# Minibinder changes against Skt5p

The starting design is a helical, 72-residue minibinder directed at Skt5p from Rhizophagus irregularis.

Target sequence: MCNLGNCYRNGISVKKDYNKAFKLFKQSAEGGYSGGIMMLGYCYNNGIGTKIDKQKAFELYQNAANLGDNVAQNNLALMYEKGDGIAKDIDKAIYWYEKSAKQGYELAKNNLSNLQKKINNL

Starting design: MTIEEMLEELKKQLEERYGKEKVEDFIESIEDYEEEEGVEKLAEKVKKKFPEIPEDEIIKFILLFRAAYLLD

Predicted complex (target, then binder):
Amino acid sequence: MCNLGNCYRNGISVKKDYNKAFKLFKQSAEGGYSGGIMMLGYCYNNGIGTKIDKQKAFELYQNAANLGDNVAQNNLALMYEKGDGIAKDIDKAIYWYEKSAKQGYELAKNNLSNLQKKINNL
Amino acid sequence: MTIEEMLEELKKQLEERYGKEKVEDFIESIEDYEEEEGVEKLAEKVKKKFPEIPEDEIIKFILLFRAAYLLD
């Protein structure tokens, strides 16, 4: 078995394994790591190794966002902005985009700017 | 947003904070990992080499790096 770095550098594909990805993220989330909690939420949001469950994804993103994970903060803001699995809440979307953007997450800066433009055009 | 896009954004953030050369060394230290070695154990080894990088960021990078291979 090649290590992950050699596969990446040599362009060697590995077979998709959604169940292994889910297990990896679940173990890390159980260890209390905010990145693992965020990635487990990503699995529930997209059906990776599990059935899609937007409410579970929201709960995990909220947990990871409160622990400071900037990707989770951006993804939580997106859920609030679109009302994806939860009630739409633009004030909370702005709040979480701002927290993520302050940590330097460029996607959150862009999402916040776009949302503010939409509000100004109302 | 894909796992690969998340990984590239995190890489850019680390490069802005720590410089491209340090981030390349950081990535190489993660690339020498055998799959069976747990994420926590690898993060501890990497944290010793790069004490300025927070453990949560190290773990998130390891998780995203592994996910790119598992979900590609």

The binder's helix 4 lays L63, L64, A67, L70 and L71 along a largely hydrophobic target surface that includes A21, L24, F25 and M39. Helix 1 covers the target's Y42, V71 and Y105, with polar contacts scattered around both helices.

Every structure and outcome here is computed, and none is measured. Each step changes the reference, the best design so far, and is compared with it.

## Step 1: L63K

The binder's L63, in helix 4, rests against the target's L24, F25 and S28. Against the reference, the L63K variant loses on predicted affinity and is dropped. It cannot be placed reliably on the target, probably because a charged amine is costly to bury in this mostly nonpolar patch.

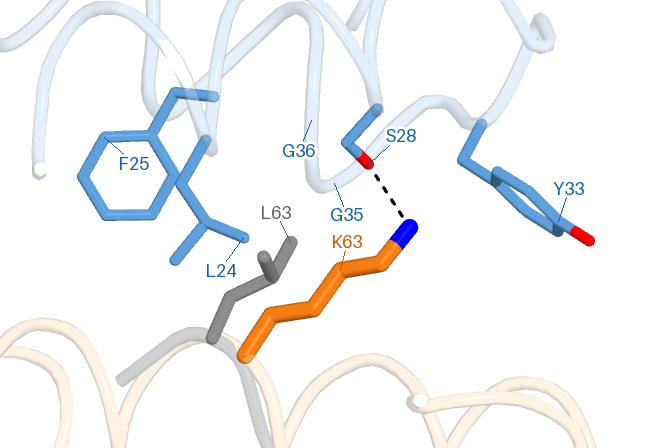
L63K beside target L24, F25 and S28, with the old side chain gray, the new one orange and target residues blue. Each close-up shows one of several predicted models, with close polar atoms joined by dashes; only those that persist from model to model count as bonds in the text.

## Step 2: R66N and L70F

In helix 4, R66 lies against target L4 and L24, while L70 covers target K20 and A21 and forms a backbone hydrogen bond with target D17. The double variant is predicted to bind about as well as the reference, which stays.

N66 holds no lasting contact, F70 keeps only target K20, and the binder's E40 loses its hydrogen bond to target Y33. The contacts do not explain why these losses cost so little.

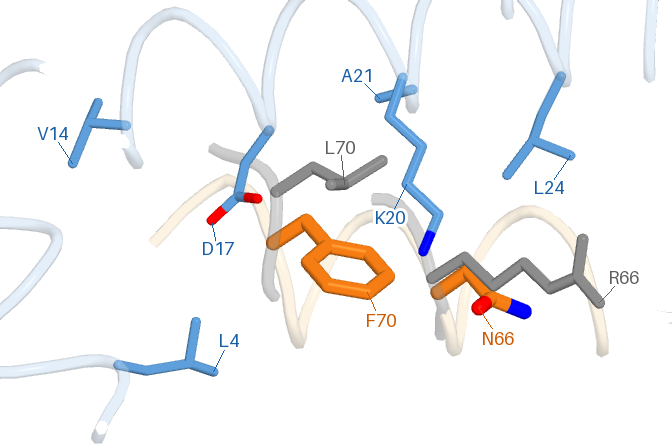
R66N and L70F near target L4, D17, K20, A21 and L24.

## Step 3: E36M and K60R

The binder's loop residue E36 makes no consistent contact. K60, in helix 4, forms a salt bridge with target D69 and a hydrogen bond with target N70. The pair of changes weakens predicted binding and is set aside.

The variant's placement is uncertain. Arginine keeps the charge, but its broad, flat tip may fit less well than lysine's amine; E36M could also be responsible.

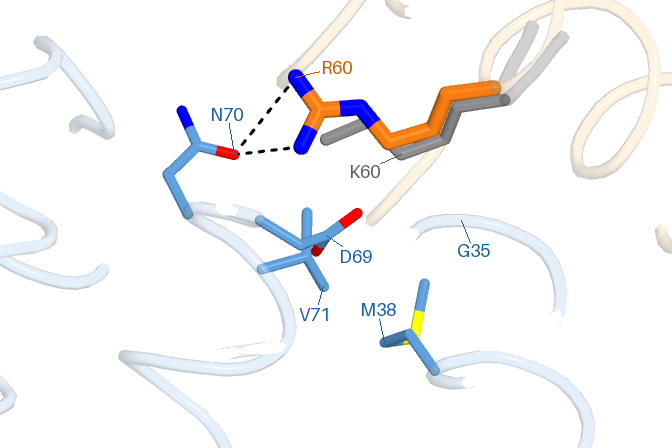
K60R near target D69, N70 and V71.

## Step 4: K60L and L64Y

K60 engages target D69 and N70, and L64, a turn further along helix 4, sits on target M39. Taken together, K60L and L64Y appear to disfavor binding in the model, so neither is kept.

No dependable bound arrangement emerges. Leucine cannot supply lysine's polar bonds, and tyrosine may crowd the methionine, but the two effects cannot be separated.

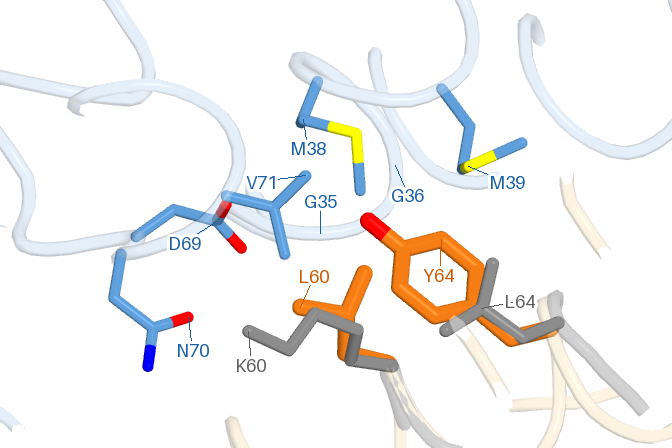
K60L and L64Y, laid onto the earlier design's pose, near target M39, D69 and N70.

## Step 5: D56Q

D56, early in the binder's helix 4, only grazes target Y33. Once D56Q is in the sequence, predicted affinity is far higher, and the variant becomes the reference.

Q56 lies against Y33 and hydrogen-bonds to both the backbone and side chain of target S34. The binder's E55 also settles onto Y33. Glutamine is longer than aspartate and can donate hydrogen bonds as well as accept them, which likely explains the gain.

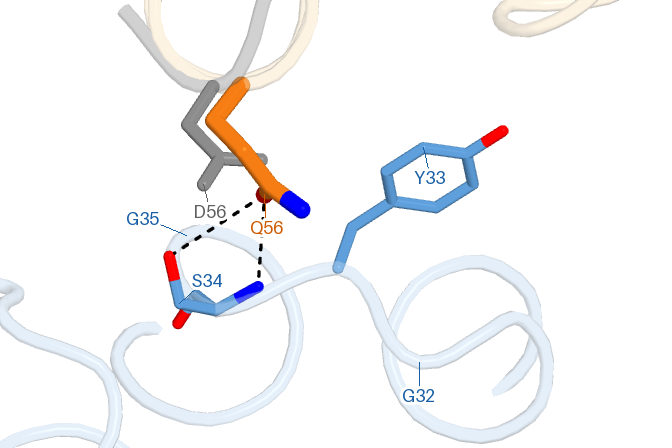
D56Q beside target Y33 and S34.

## Step 6: I3D and I59D

I3, in helix 1, contacts target M39 and Y42, and I59, in helix 4, contacts target Y33. Against the reference, the double variant loses heavily on predicted affinity and is discarded.

The model finds no convincing way to dock it. Each change puts a short, charged side chain against aromatic or nonpolar surface, a plausible penalty at either site.

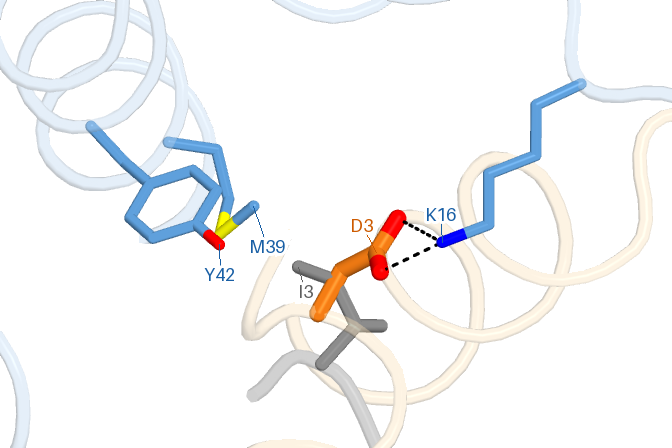
I3D near target M39 and Y42.

## Step 7: Y69D and L71I

Near the end of helix 4, Y69 now touches target L4, and L71 nestles among target Y18, A21 and I48. The double variant is predicted to be a much stronger binder, and both changes enter the reference.

The binder's D69 contacts target V14, while I71 keeps leucine's partners and adds target F25. The salt bridge from binder E35 to target K20 disappears. Isoleucine's branching may fill the hydrophobic site better, although aspartate may contribute too.

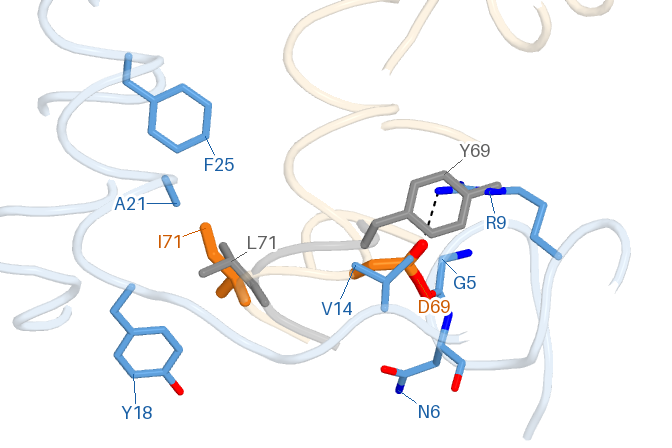
Y69D and L71I among target V14, Y18, A21 and F25.

## Step 8: L63H and D69Y

In helix 4, L63 sits on target L24, F25 and S28, and D69 on target V14. L63H with D69Y sharply weakens predicted binding, and the reference stands.

H63 keeps target F25 and hydrogen-bonds to S28 but gives up L24. The restored tyrosine spreads over target L4, C7, Y8 and V14, adding hydrogen bonds to the target backbone. Elsewhere, binder helix 1 gains some packing, but M1 loses its bond to target Y42 and Q56 a bond to target S34. A more polar residue at 63 is a plausible cause, as in step 1, though losing the aspartate may also matter.

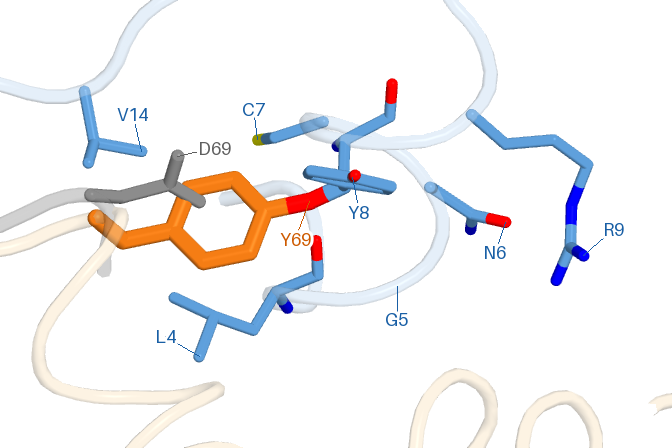
D69Y among target L4, C7, Y8 and V14.

## Step 9: D69E

The binder's D69 contacts target V14, which lies in a loop. Taken on its own, D69E appears to disfavor binding in the model and is not kept.

E69 leaves V14 and only brushes target K15 and K16. New packing by binder E9 and R66 does not compensate. With the charge unchanged, the likely issue is fit: the shorter side chain seems to suit this spot.

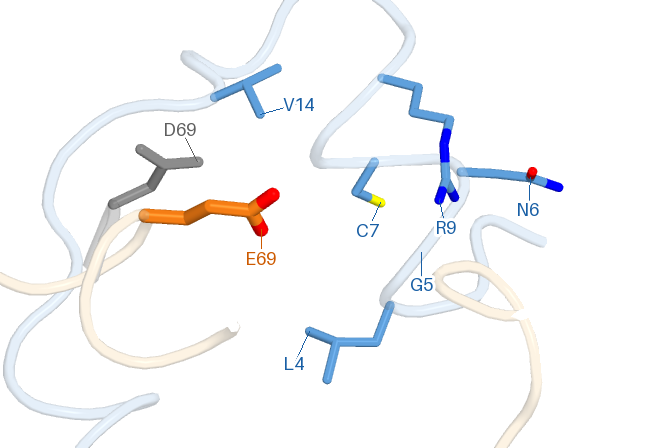
D69E near target L4, R9 and V14.

## Step 10: E4V and E40P

E4, in helix 1, skims target N3 and N6, and E40, in helix 3, rests on target Y33. With E4V and E40P in the sequence, predicted affinity is essentially unchanged, so the reference stays.

V4 meets target G5, while P40 makes no stable contact. The gain and loss may cancel, or both may be minor.

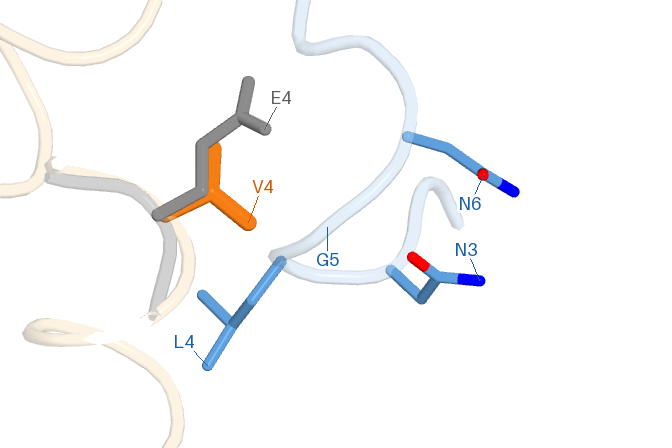
E4V near target N3, G5 and N6.

## Step 11: A68F

A68, in the binder's helix 4, has no regular target partner. Against the reference, the A68F variant loses on predicted affinity and is dropped.

F68 reaches target Y8, as do binder L7 and E8, and binder M6 picks up target M38. These added contacts do not explain the loss; the bulky ring may disturb how the binder's helices sit together.

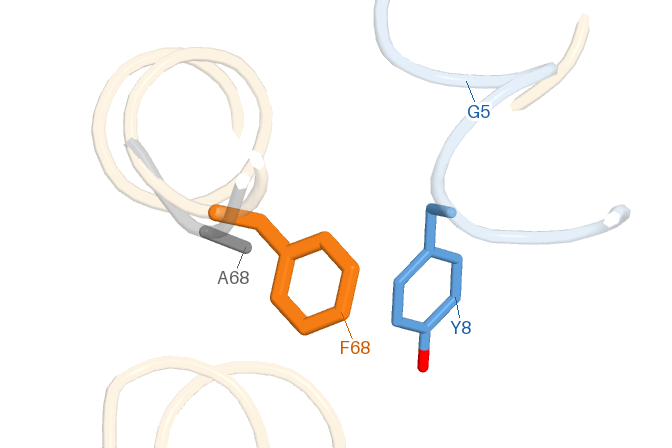
A68F near target G5 and Y8.

## Step 12: E34I

The binder's loop residue E34 forms a salt bridge with target R9. The E34I variant is predicted to be about as effective a binder as the reference and is not adopted.

I34 makes only glancing contact with R9. The bridge seems to be worth little, as is common for charge pairs exposed to water.

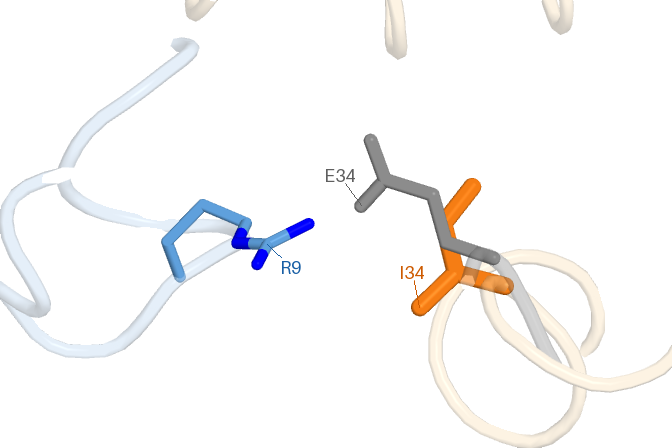
E34I beside target R9.

## Step 13: K60T

K60, in helix 4, runs past target G35 to bond with target D69 and N70. K60T greatly weakens predicted binding, and lysine stays.

T60 still touches G35 but makes neither polar bond. Binder E55 leaves target Y33, while binder E9 gains packing with target E106. This single change suggests that lysine's reach and charge matter, and step 3 hints that its shape does too.

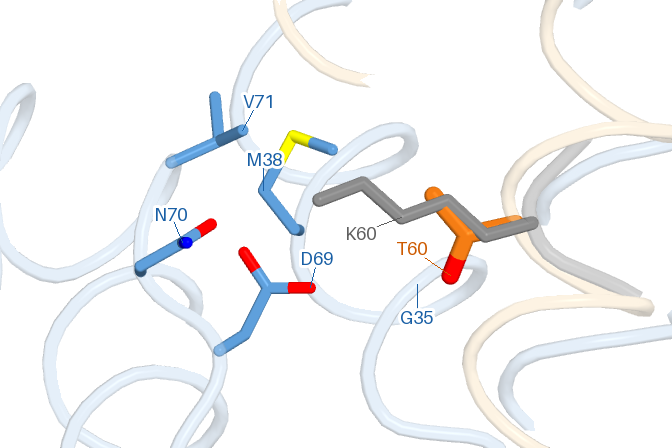
K60T near target G35, D69 and N70.

## Step 14: L7T and D72F

L7, in helix 1, contacts target L4, and the binder's terminal D72 grazes target K16. Taken together, L7T and D72F appear to disfavor binding strongly in the model, and both are dropped.

T7 loses its hold on the target, and F72 still only grazes K16. Binder I71 leaves target F25 and binder E55 leaves target Y33, despite new helix 1 contacts with target V71 and Q103. Lost hydrophobic bulk at 7 or lost charge near K16 could be the cause.

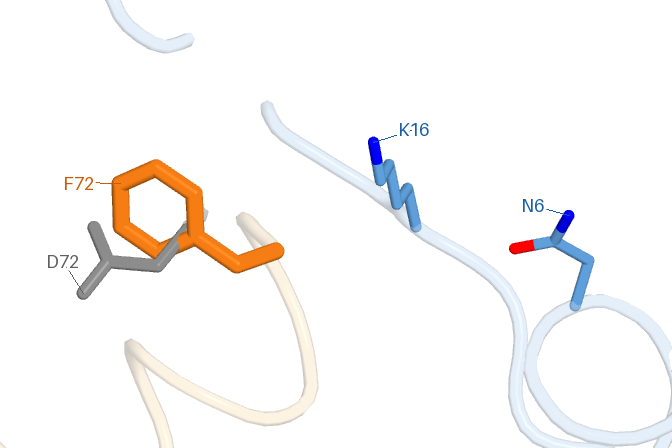
D72F near target N6 and K16.

## Step 15: E4K and I59V

E4, in helix 1, lightly contacts target N3 and N6, while I59, in helix 4, leans on target Y33. With E4K and I59V in the sequence, predicted affinity is about the same, and the reference stays.

K4 finds no lasting partner, and V59 retains Y33. Binder E35 regains its salt bridge to target K20, while binder L70 loses its backbone bond to target D17. Valine probably preserves enough nonpolar surface, which aspartate in step 6 would not.

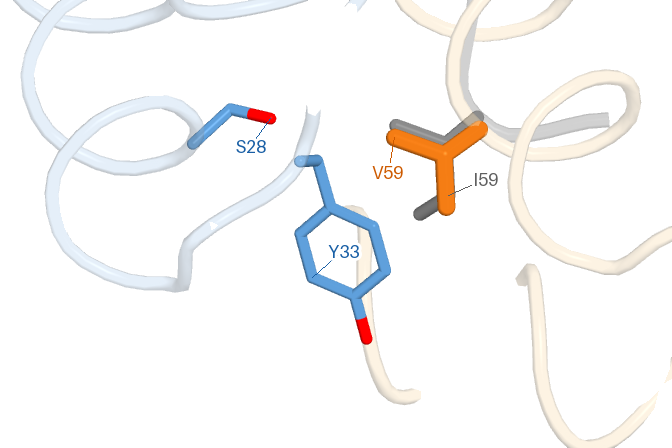
I59V near target S28 and Y33.

## Step 16: M1Q and R66N

The binder's N-terminal M1 covers target Y105 and L107 and hydrogen-bonds through its backbone to target Y42. R66, in helix 4, now only skims target L24. Against the reference, the double variant wins on predicted affinity and replaces it.

Q1 keeps Y42 and L107 and now hydrogen-bonds to Y105. N66 remains marginal, and binder E35 recovers its salt bridge with target K20. The glutamine's new bond is a plausible source of the gain, but neither change is tested alone.

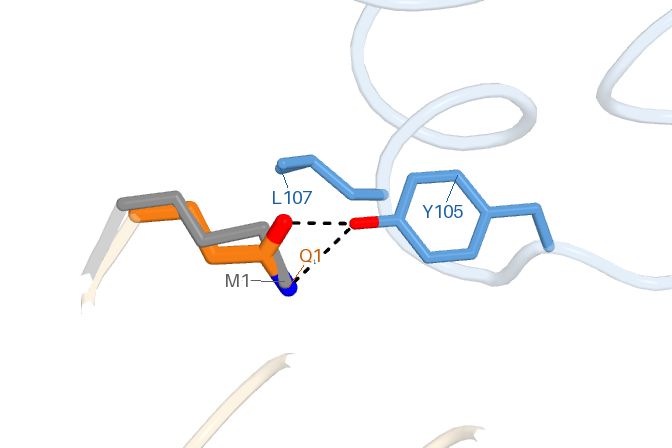
M1Q beside target Y105 and L107.

## What Skt5p wants from a binder

The best design carries M1Q, D56Q, R66N, Y69D and L71I. It is predicted to bind far better than the start, with a confidently modelled interface.

Final design: QTIEEMLEELKKQLEERYGKEKVEDFIESIEDYEEEEGVEKLAEKVKKKFPEIPEQEIIKFILLFNAADLID

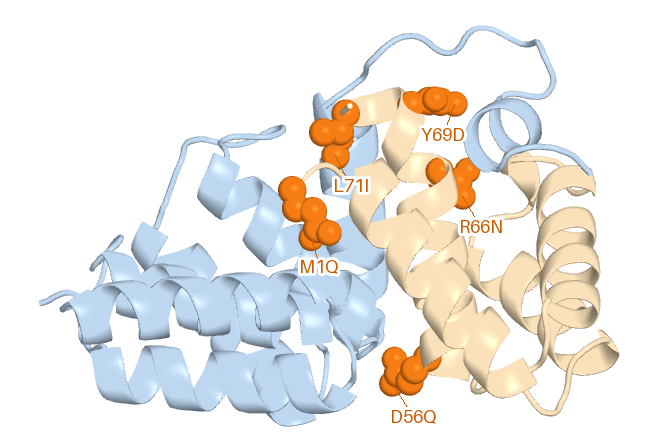
The final complex, with the target pale blue, the binder pale orange and side chains that differ from the start as orange spheres.

The predictions favor a hydrophobic face on helix 4, with leucine at 63 against target L24 and F25, and isoleucine or valine at 59 against target Y33. The binder's I71 contacts target Y18, A21, F25 and I48, while I3 and L64 cover target M39, though these positions change only in pairs.

Around that face, the predictions favor polar side chains of the right length: glutamine at 56 for target Y33 and S34, lysine at 60 for target D69 and N70, and aspartate over glutamate at 69, beside target V14. Glutamine at 1 may help at target Y105. Binder positions 4 and 34 look tolerant.

They argue against putting charge on the hydrophobic face, replacing K60 or placing a bulky ring at 68. Extra contacts alone do not ensure higher predicted affinity.